Nanobody mutations against a Chloroflexota transport system ATP-binding protein

The target is a transport system ATP-binding protein from a Chloroflexota bacterium, possibly a single domain of it.

Target sequence: MENTSTSQTKKTYQIRLKGRIDPKWEGWFEGFTITPGSQGETLLVGAMVDQSALHGLLLKISNLGIPIISINPVETDSPETTNLAGE

Starting nanobody, numbered sequentially along the chain: EVQLVESGGGLVQAGGSLRLFCAASGFTVSDNDIAWLRQAPGKRREWVALIVSDGDTGYADSVKDRFTISRDNAKNTVSLQMNSLKPEDTAIYFCARKEGPYGILWGQGTQVTVSS

Predicted complex (target, then binder):
């Protein structure tokens, strides 16, 4: 009998993509917002209900040929304790 | 039943022009966002042009001012007019429509080869 992860909590992810992507593509990434990142990058920010949904989105990005720089969960609010570089 | 079929690819000299067509079956192009993407040998697939259901368009910087995406609602097609072609434009060109939250409906692609 195991209660591990039986109630899934939605997680917000920031997906950093190489290059600028026309904001008109936002409709292709349902539930995610396109914003400009630093250094000519693009940020997709949104919530996923489970790991399968995340994998589906990552596959879609890959199939569109958009290089993924990083995928990070984000806090709903001030993440000062998680912003620190280091170990 | 639902599908996209590309046509119009071929061999063309640098500086030339070519027009690609994307025919839709099982859905209406004017109700959908339709994109053109391309993949050159050994490279990642890259987006080229997008036409949104309301008729607005967008282009990758590498093709802006040379390529024009348009649609013909009567024929249920989307086309890509490619002018001032360069050898770097050599690729298989695909049209695509989003399919649900995470999927993409692809055509089979059409080869464009630009000789120098």
């Amino acid at each position: 009998m195991e209660n591990t992860s039986t109630s899934q909590t939605k997680k917000t992810y920031q997906i950093r993509l190489k290059g600028r992507i026309d904001p008109k593509w936002e409709g292709w990434f349902e539930g995610f917002t396109i914003t400009p990142g630093s250094q000519g990058e693009t940020l997709l920010v949104g919530a996923m209900v489970d790991q399968s949904a995340l994998h589906g989105l990552l596959l879609k990005i890959s199939n569109l040929g958009i290089p993924i720089i990083s995928i990070n969960p984000v806090e709903t609010d001030s993440p000062e304790t998680t912003n620190l570089a280091g170990e | 039943e639902v599908q996209l079929v590309e046509s119009g690819g071929g061999l063309v000299q640098a500086g030339g022009s070519l027009r690609l067509f994307c025919a839709a079956s099982g859905f209406t192009v004017s109700d959908n966002d339709i994109a053109w993407l391309r993949q050159a040998p050994g490279k990642r697939r890259e987006w080229v042009a997008l036409i949104v259901s309301d008729g607005d368009t967008g282009y990758a910087d590498s093709v802006k001012d040379r390529f024009t995406i348009s649609r013909d609602n009567a024929k249920n097609t989307v086309s890509l007019q490619m002018n001032s072609l360069k050898p770097e434009d050599t690729a298989i060109y695909f049209c695509a429509r989003k399919e649900g939250p995470y999927g993409i409906l692809w055509g089979q692609g059409t080869q464009v080869t630009v000789s120098s």

All structures and binding changes here are model predictions, not observations.

The first mutant carries p.Tyr102Glu in CDR3, where the tyrosine rests against the target's Ala53 and Gly56. Its predicted grip on the target neither tightens nor loosens, so the starting design remains the reference. Glutamate only grazes those residues and Lys60, which suggests the ring contributes little at this stage.

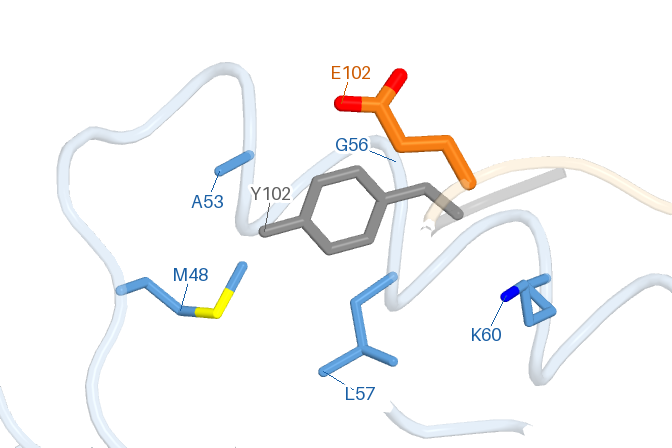
Close-up of p.Tyr102Glu near target Ala53, Gly56 and Lys60, with the old side chain gray, the new one orange and target residues blue. Here and below, any dashes link polar atoms that lie close in one sampled model; only those that persist from model to model count as bonds in the text.

In CDR2, p.Gly58Ala replaces a glycine that just brushes the target's Asp22 and Lys24. This is a large improvement for predicted binding, and the mutant becomes the reference. Alanine packs against both residues; its methyl group probably fills a small gap and may also steady the backbone.

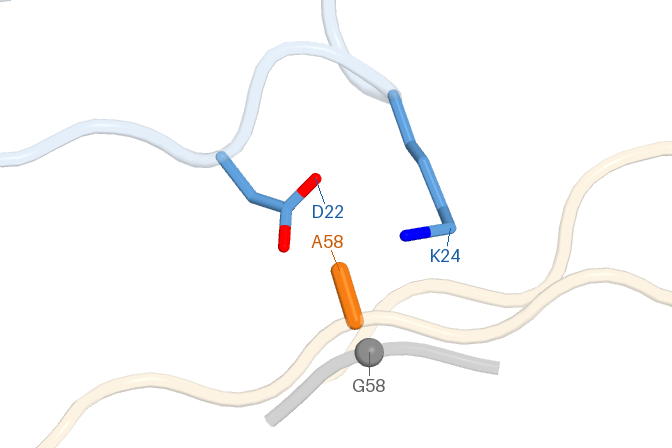
p.Gly58Ala with target Asp22 and Lys24.

Also in CDR2, p.Val52Gly removes a side chain in light contact with the target's Lys24. In predicted binding, the reference has a large advantage. Glycine makes no lasting contact. Losing so light a touch hardly explains the drop, so valine may also support the loop's shape.

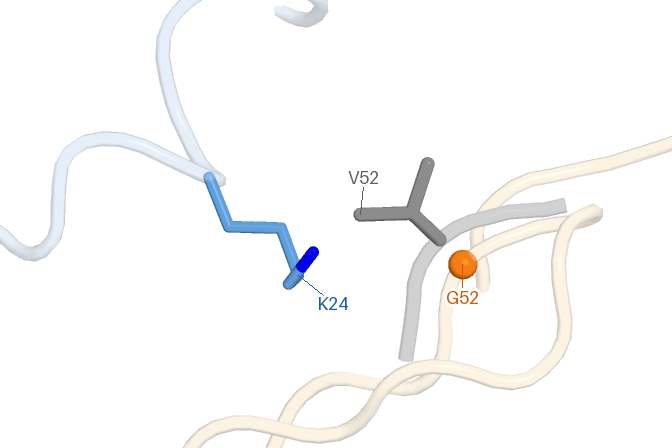
p.Val52Gly with target Lys24.

The next mutant combines p.Val52Leu and p.Thr57Ser, at two CDR2 positions that both graze the target's Lys24. Predicted affinity is about level, and neither mutation is kept. Leucine packs more fully on the lysine, while serine still only grazes it. The pair seems to be tolerated, with no evident gain from the extra bulk.

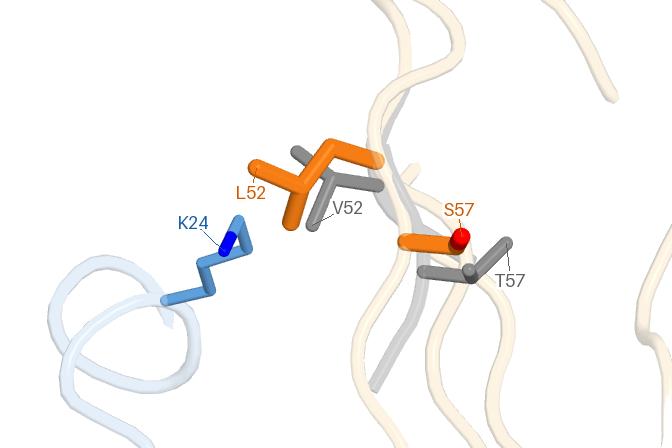
p.Val52Leu and p.Thr57Ser with target Lys24.

In CDR3, p.Lys98Asn replaces a lysine that lies against the target's Gly27 and Trp28 and forms a salt bridge with Glu30. The mutant is predicted to bind better and becomes the reference. Asparagine stays on Trp28 and hydrogen-bonds to the Gly27 backbone and to Lys60. A short amide that can both donate and accept apparently outweighs the loss of the salt bridge and of the binder's Pro101 backbone bond to Lys60.

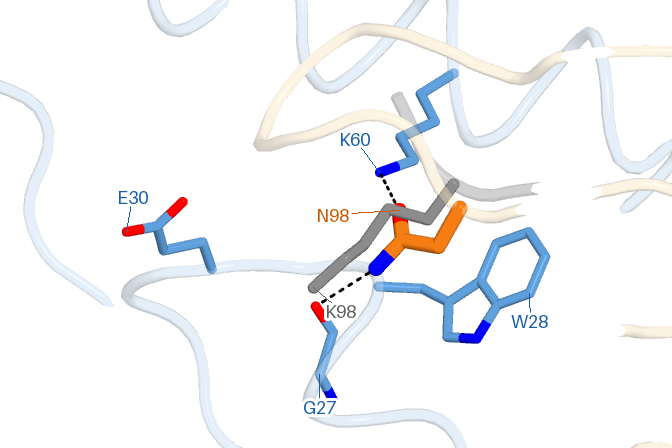
p.Lys98Asn with target Gly27, Trp28, Glu30 and Lys60.

The mutation p.Leu50Phe changes a CDR2 leucine nestled against the target's Lys24, Trp25 and Trp28. The modelled grip loosens, and leucine stays. Phenylalanine loses Trp28, and the binder also gives up Asp33's hydrogen bond to Trp28, Ala35's packing on Trp25 and Arg45's bond to the Asn63 backbone. Despite a new backbone bond from binder Trp47 to target Leu64, the ring appears to unsettle the fit around the tryptophans.

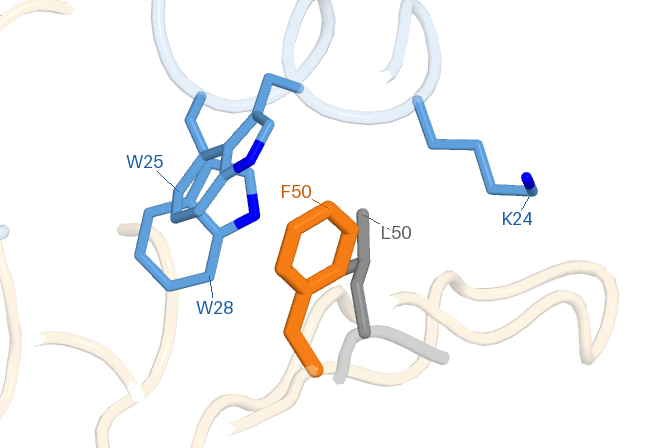
p.Leu50Phe with target Lys24, Trp25 and Trp28.

In CDR1, p.Asp33Asn alters an aspartate that both packs on and hydrogen-bonds to the target's Trp28. It is a large setback for predicted binding and is dropped. Asparagine keeps the packing but not the bond. The two side chains are nearly the same size, so the likely difference is that a carboxylate is a stronger acceptor for the indole NH.

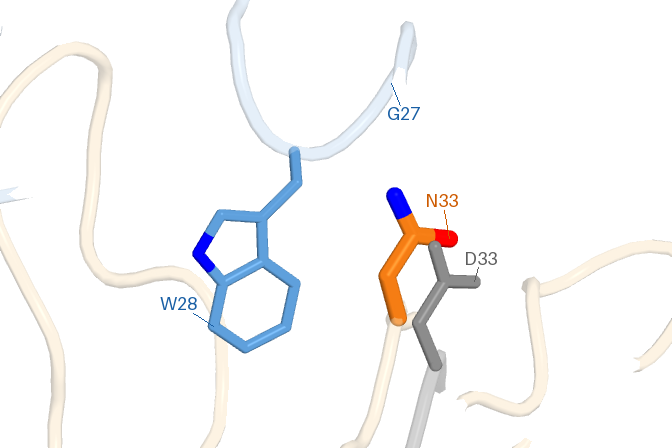
p.Asp33Asn with target Gly27 and Trp28.

With p.Ala58Thr, the mutation falls on the CDR2 alanine that sits against the target's Asp22. Predicted binding is a tie with the reference, which keeps alanine. Threonine hydrogen-bonds to Asp22 and packs on it and Lys24, and binder Trp47 gains a backbone bond to target Leu64. These gains may be offset as the binder's Ala35 leaves Trp25 and its Arg45 loses the bond to Asn63.

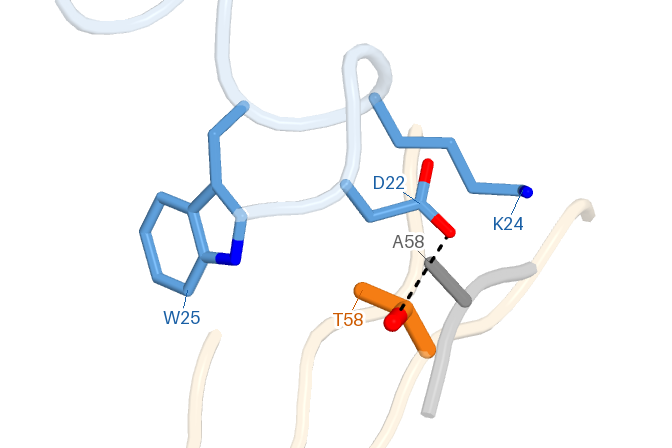
p.Ala58Thr with target Asp22, Lys24 and Trp25.

The mutation p.Asp33Arg reverses the charge of the CDR1 residue bonded to the target's Trp28. Predicted affinity falls sharply, and aspartate stays. Arginine lies against Gly27 and Trp28 but cannot accept the hydrogen bond. The binder's framework gains contacts at target Leu64 and Gly65, while its Arg45, Asn98 and Ile104 each lose one. As with asparagine, the missing bond to Trp28 is the likely common cause.

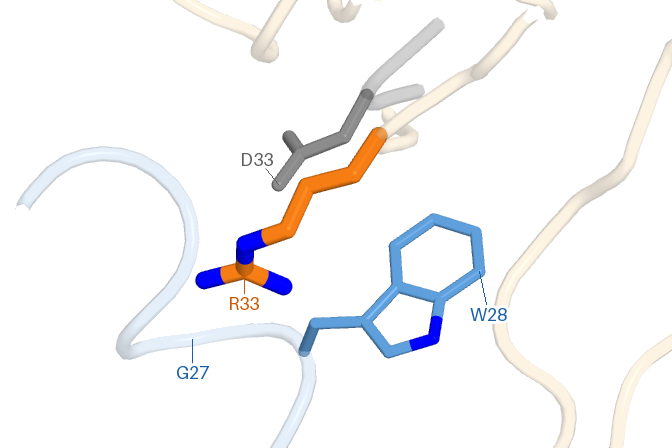
p.Asp33Arg with target Gly27 and Trp28.

Another mutant pairs p.Thr57Ser, where the CDR2 threonine skims the target's Lys24, with p.Gly100Arg, where the CDR3 glycine's backbone hydrogen-bonds to Lys60. It is predicted to bind better, and both mutations enter the reference. Serine touches Lys24 as lightly as before, while arginine forms a salt bridge with the target's Glu30. The binder's Pro101 takes over the bond to Lys60, and its Arg44 packs on Gly65. Restoring a charged partner for Glu30 is a plausible reason, but neither mutation is tested alone.

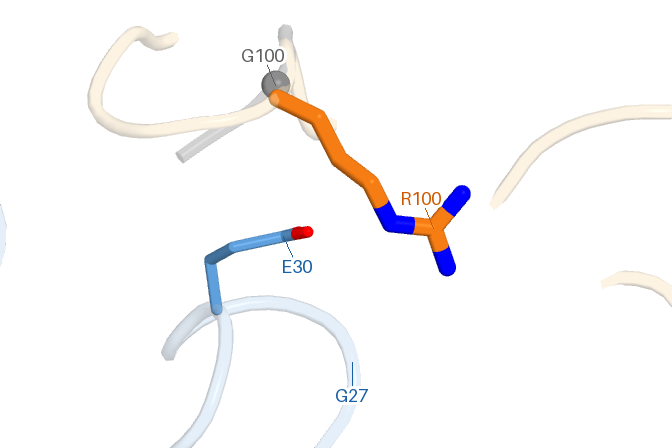
p.Gly100Arg with target Gly27 and Glu30.

On this reference, p.Leu50Phe again replaces the leucine touching the target's Lys24, Trp25 and Trp28. The expected grip loosens, and the mutation is not kept. The ring again misses Trp28, and the binder loses the Asp33 bond to Trp28 and the Ala35 contact with Trp25. New bonds to the target backbone from Trp47 and Arg100 apparently do not compensate.

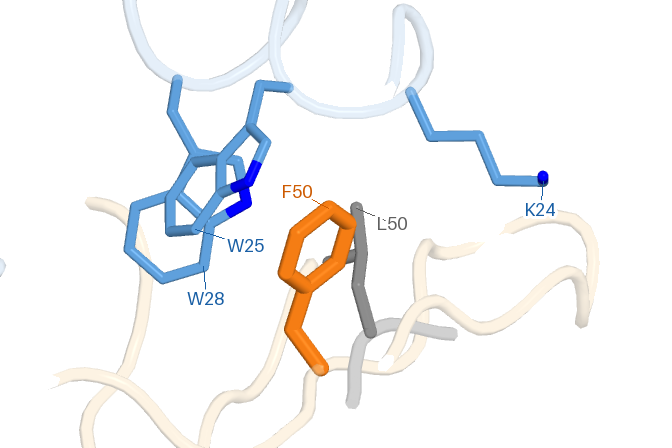
p.Leu50Phe with target Lys24, Trp25 and Trp28.

At the base of CDR3, p.Ala96Ile enlarges a residue that hardly reaches the target's Trp28. The change is neutral for predicted binding, and the reference stands. Isoleucine packs on Trp28, but the binder's Ile104 stops doing so, so one hydrophobic contact seems simply to replace another.

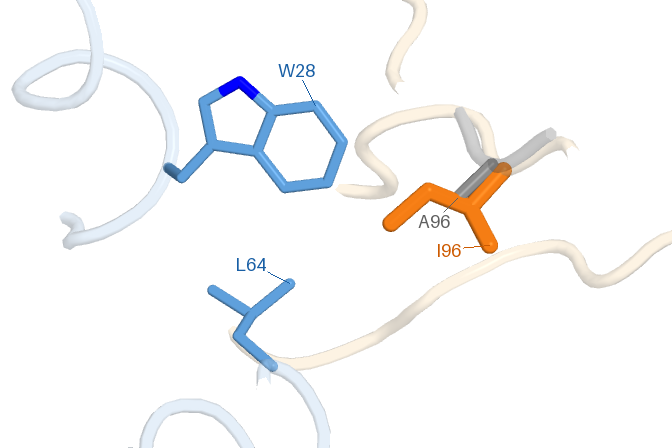
p.Ala96Ile with target Trp28 and Leu64.

The mutation p.Leu50Gln puts a polar side chain where leucine meets the target's Lys24, Trp25 and Trp28. The predicted advantage goes to the reference. Glutamine packs on Trp25 and hydrogen-bonds to Trp28 and the Lys24 backbone, but the binder's Asp33 loses its bond to Trp28 and its Val52 comes off Lys24. Both replacements tried at position 50 break the Asp33 bond, suggesting that leucine suits the site by packing without disturbing it.

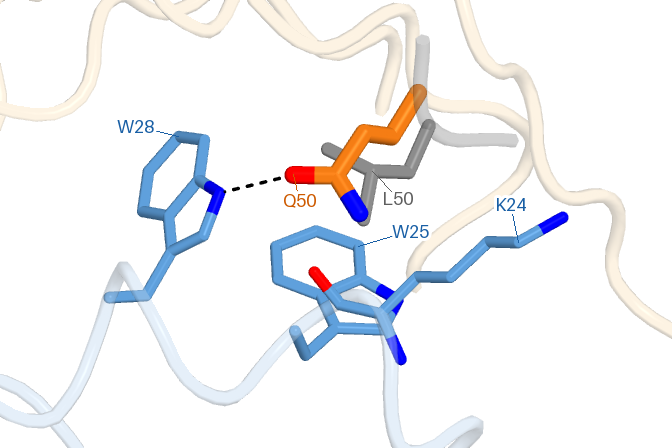
p.Leu50Gln with target Lys24, Trp25 and Trp28.

In CDR1, p.Ala35Met lengthens a side chain tucked against the target's Trp25 and Trp28. Predicted affinity drops steeply, and alanine stays. Methionine touches the same two residues, and the only loss is the binder's Ala58 contact with target Lys24. The contacts do not account for so large a drop, though crowding is a possibility.

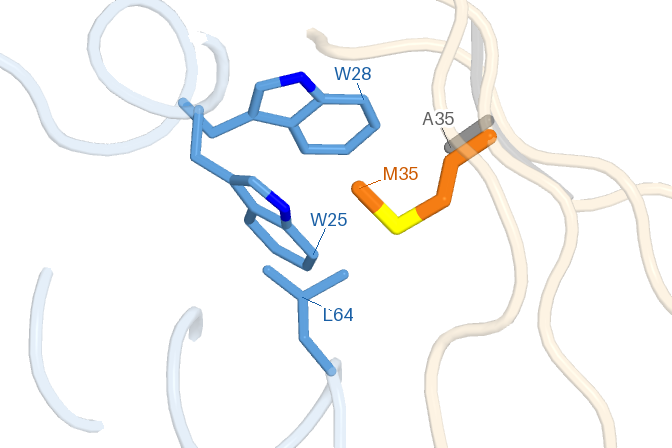
p.Ala35Met with target Trp25, Trp28 and Leu64.

A CDR3 double mutant carries p.Asn98Ala and p.Tyr102Lys. The asparagine packs on the target's Trp28 and bonds to Gly27 and Lys60, while the tyrosine now covers Met48, Ala53, Gly56 and Leu57. The mutant is predicted to bind far worse, and neither mutation is kept. Alanine retains only Trp28 and lysine only Gly56. The binder's Pro101 and Gly103 also lose their backbone bonds to Lys60, and Pro101 leaves Glu30. Much of the loop's hold appears to go, but the effect cannot be assigned to either mutation.

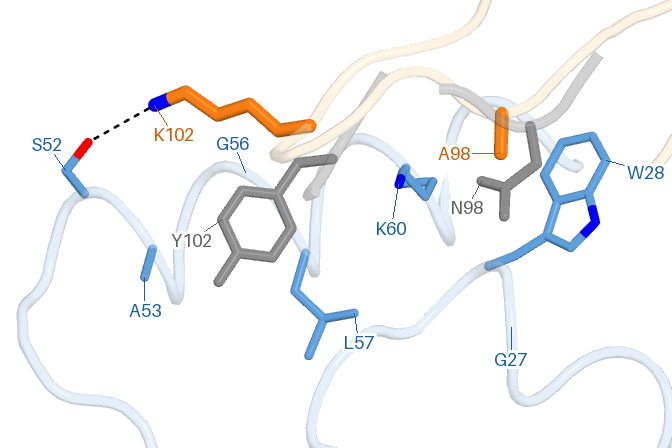
p.Asn98Ala and p.Tyr102Lys with target Gly27, Trp28, Ala53, Gly56, Leu57 and Lys60.

In CDR2, p.Asp56Lys reverses the charge of a residue lying against the target's Lys24. The modelled grip is essentially unchanged, and aspartate stays. Lysine packs on Lys24 too, and binder Arg44 gains a bond to the target's Gly65 backbone. Charge seems to matter little here.

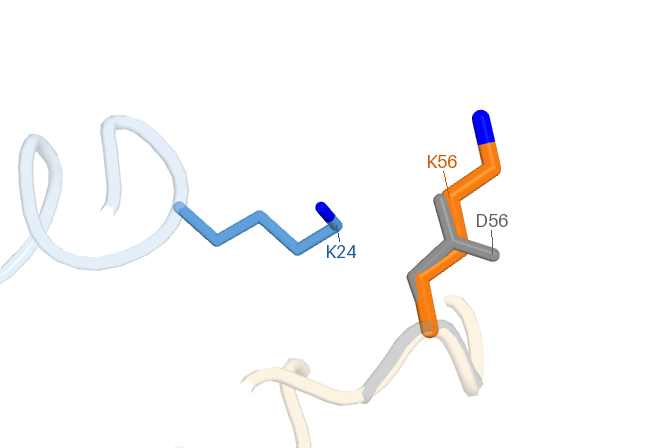
p.Asp56Lys with target Lys24.

The best design overall carries p.Thr57Ser, p.Gly58Ala, p.Lys98Asn and p.Gly100Arg. It is predicted to bind far better than the start, and its interface is modelled with confidence.

Final sequence: EVQLVESGGGLVQAGGSLRLFCAASGFTVSDNDIAWLRQAPGKRREWVALIVSDGDSAYADSVKDRFTISRDNAKNTVSLQMNSLKPEDTAIYFCARNERPYGILWGQGTQVTVSS

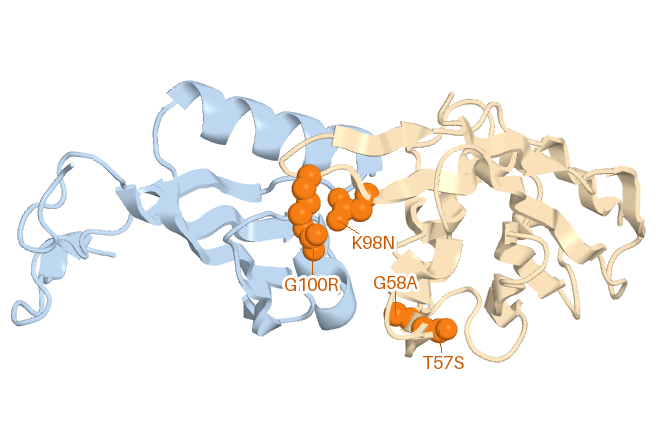
The final complex, with the target pale blue, the binder pale orange and side chains that differ from the start as orange spheres.

The predictions favor a close fit around the target's Trp25 and Trp28: on the binder, an aspartate at 33 to accept a hydrogen bond from Trp28, a small alanine at 35 and a leucine at 50. Beside the target's Asp22 and Lys24, they favor alanine or threonine at binder position 58 and an aliphatic side chain at 52, while the charge at 56 makes little difference.

In CDR3, they favor asparagine at 98, bridging the target's Gly27 and Lys60, and probably arginine at 100 to pair with Glu30. The binder's Pro101 and Gly103 add backbone bonds to Lys60, and its Tyr102 and Ile104 supply packing, though their individual worth in the final design is untested.

The changes to avoid, by these predictions, are loss of the carboxylate at 33, a long side chain at 35, an aromatic or polar one at 50, glycine at 52 or 58, and stripping the contacts at 98 and 102 together. A new contact tends to bring no predicted gain when it displaces an existing one at the two tryptophans.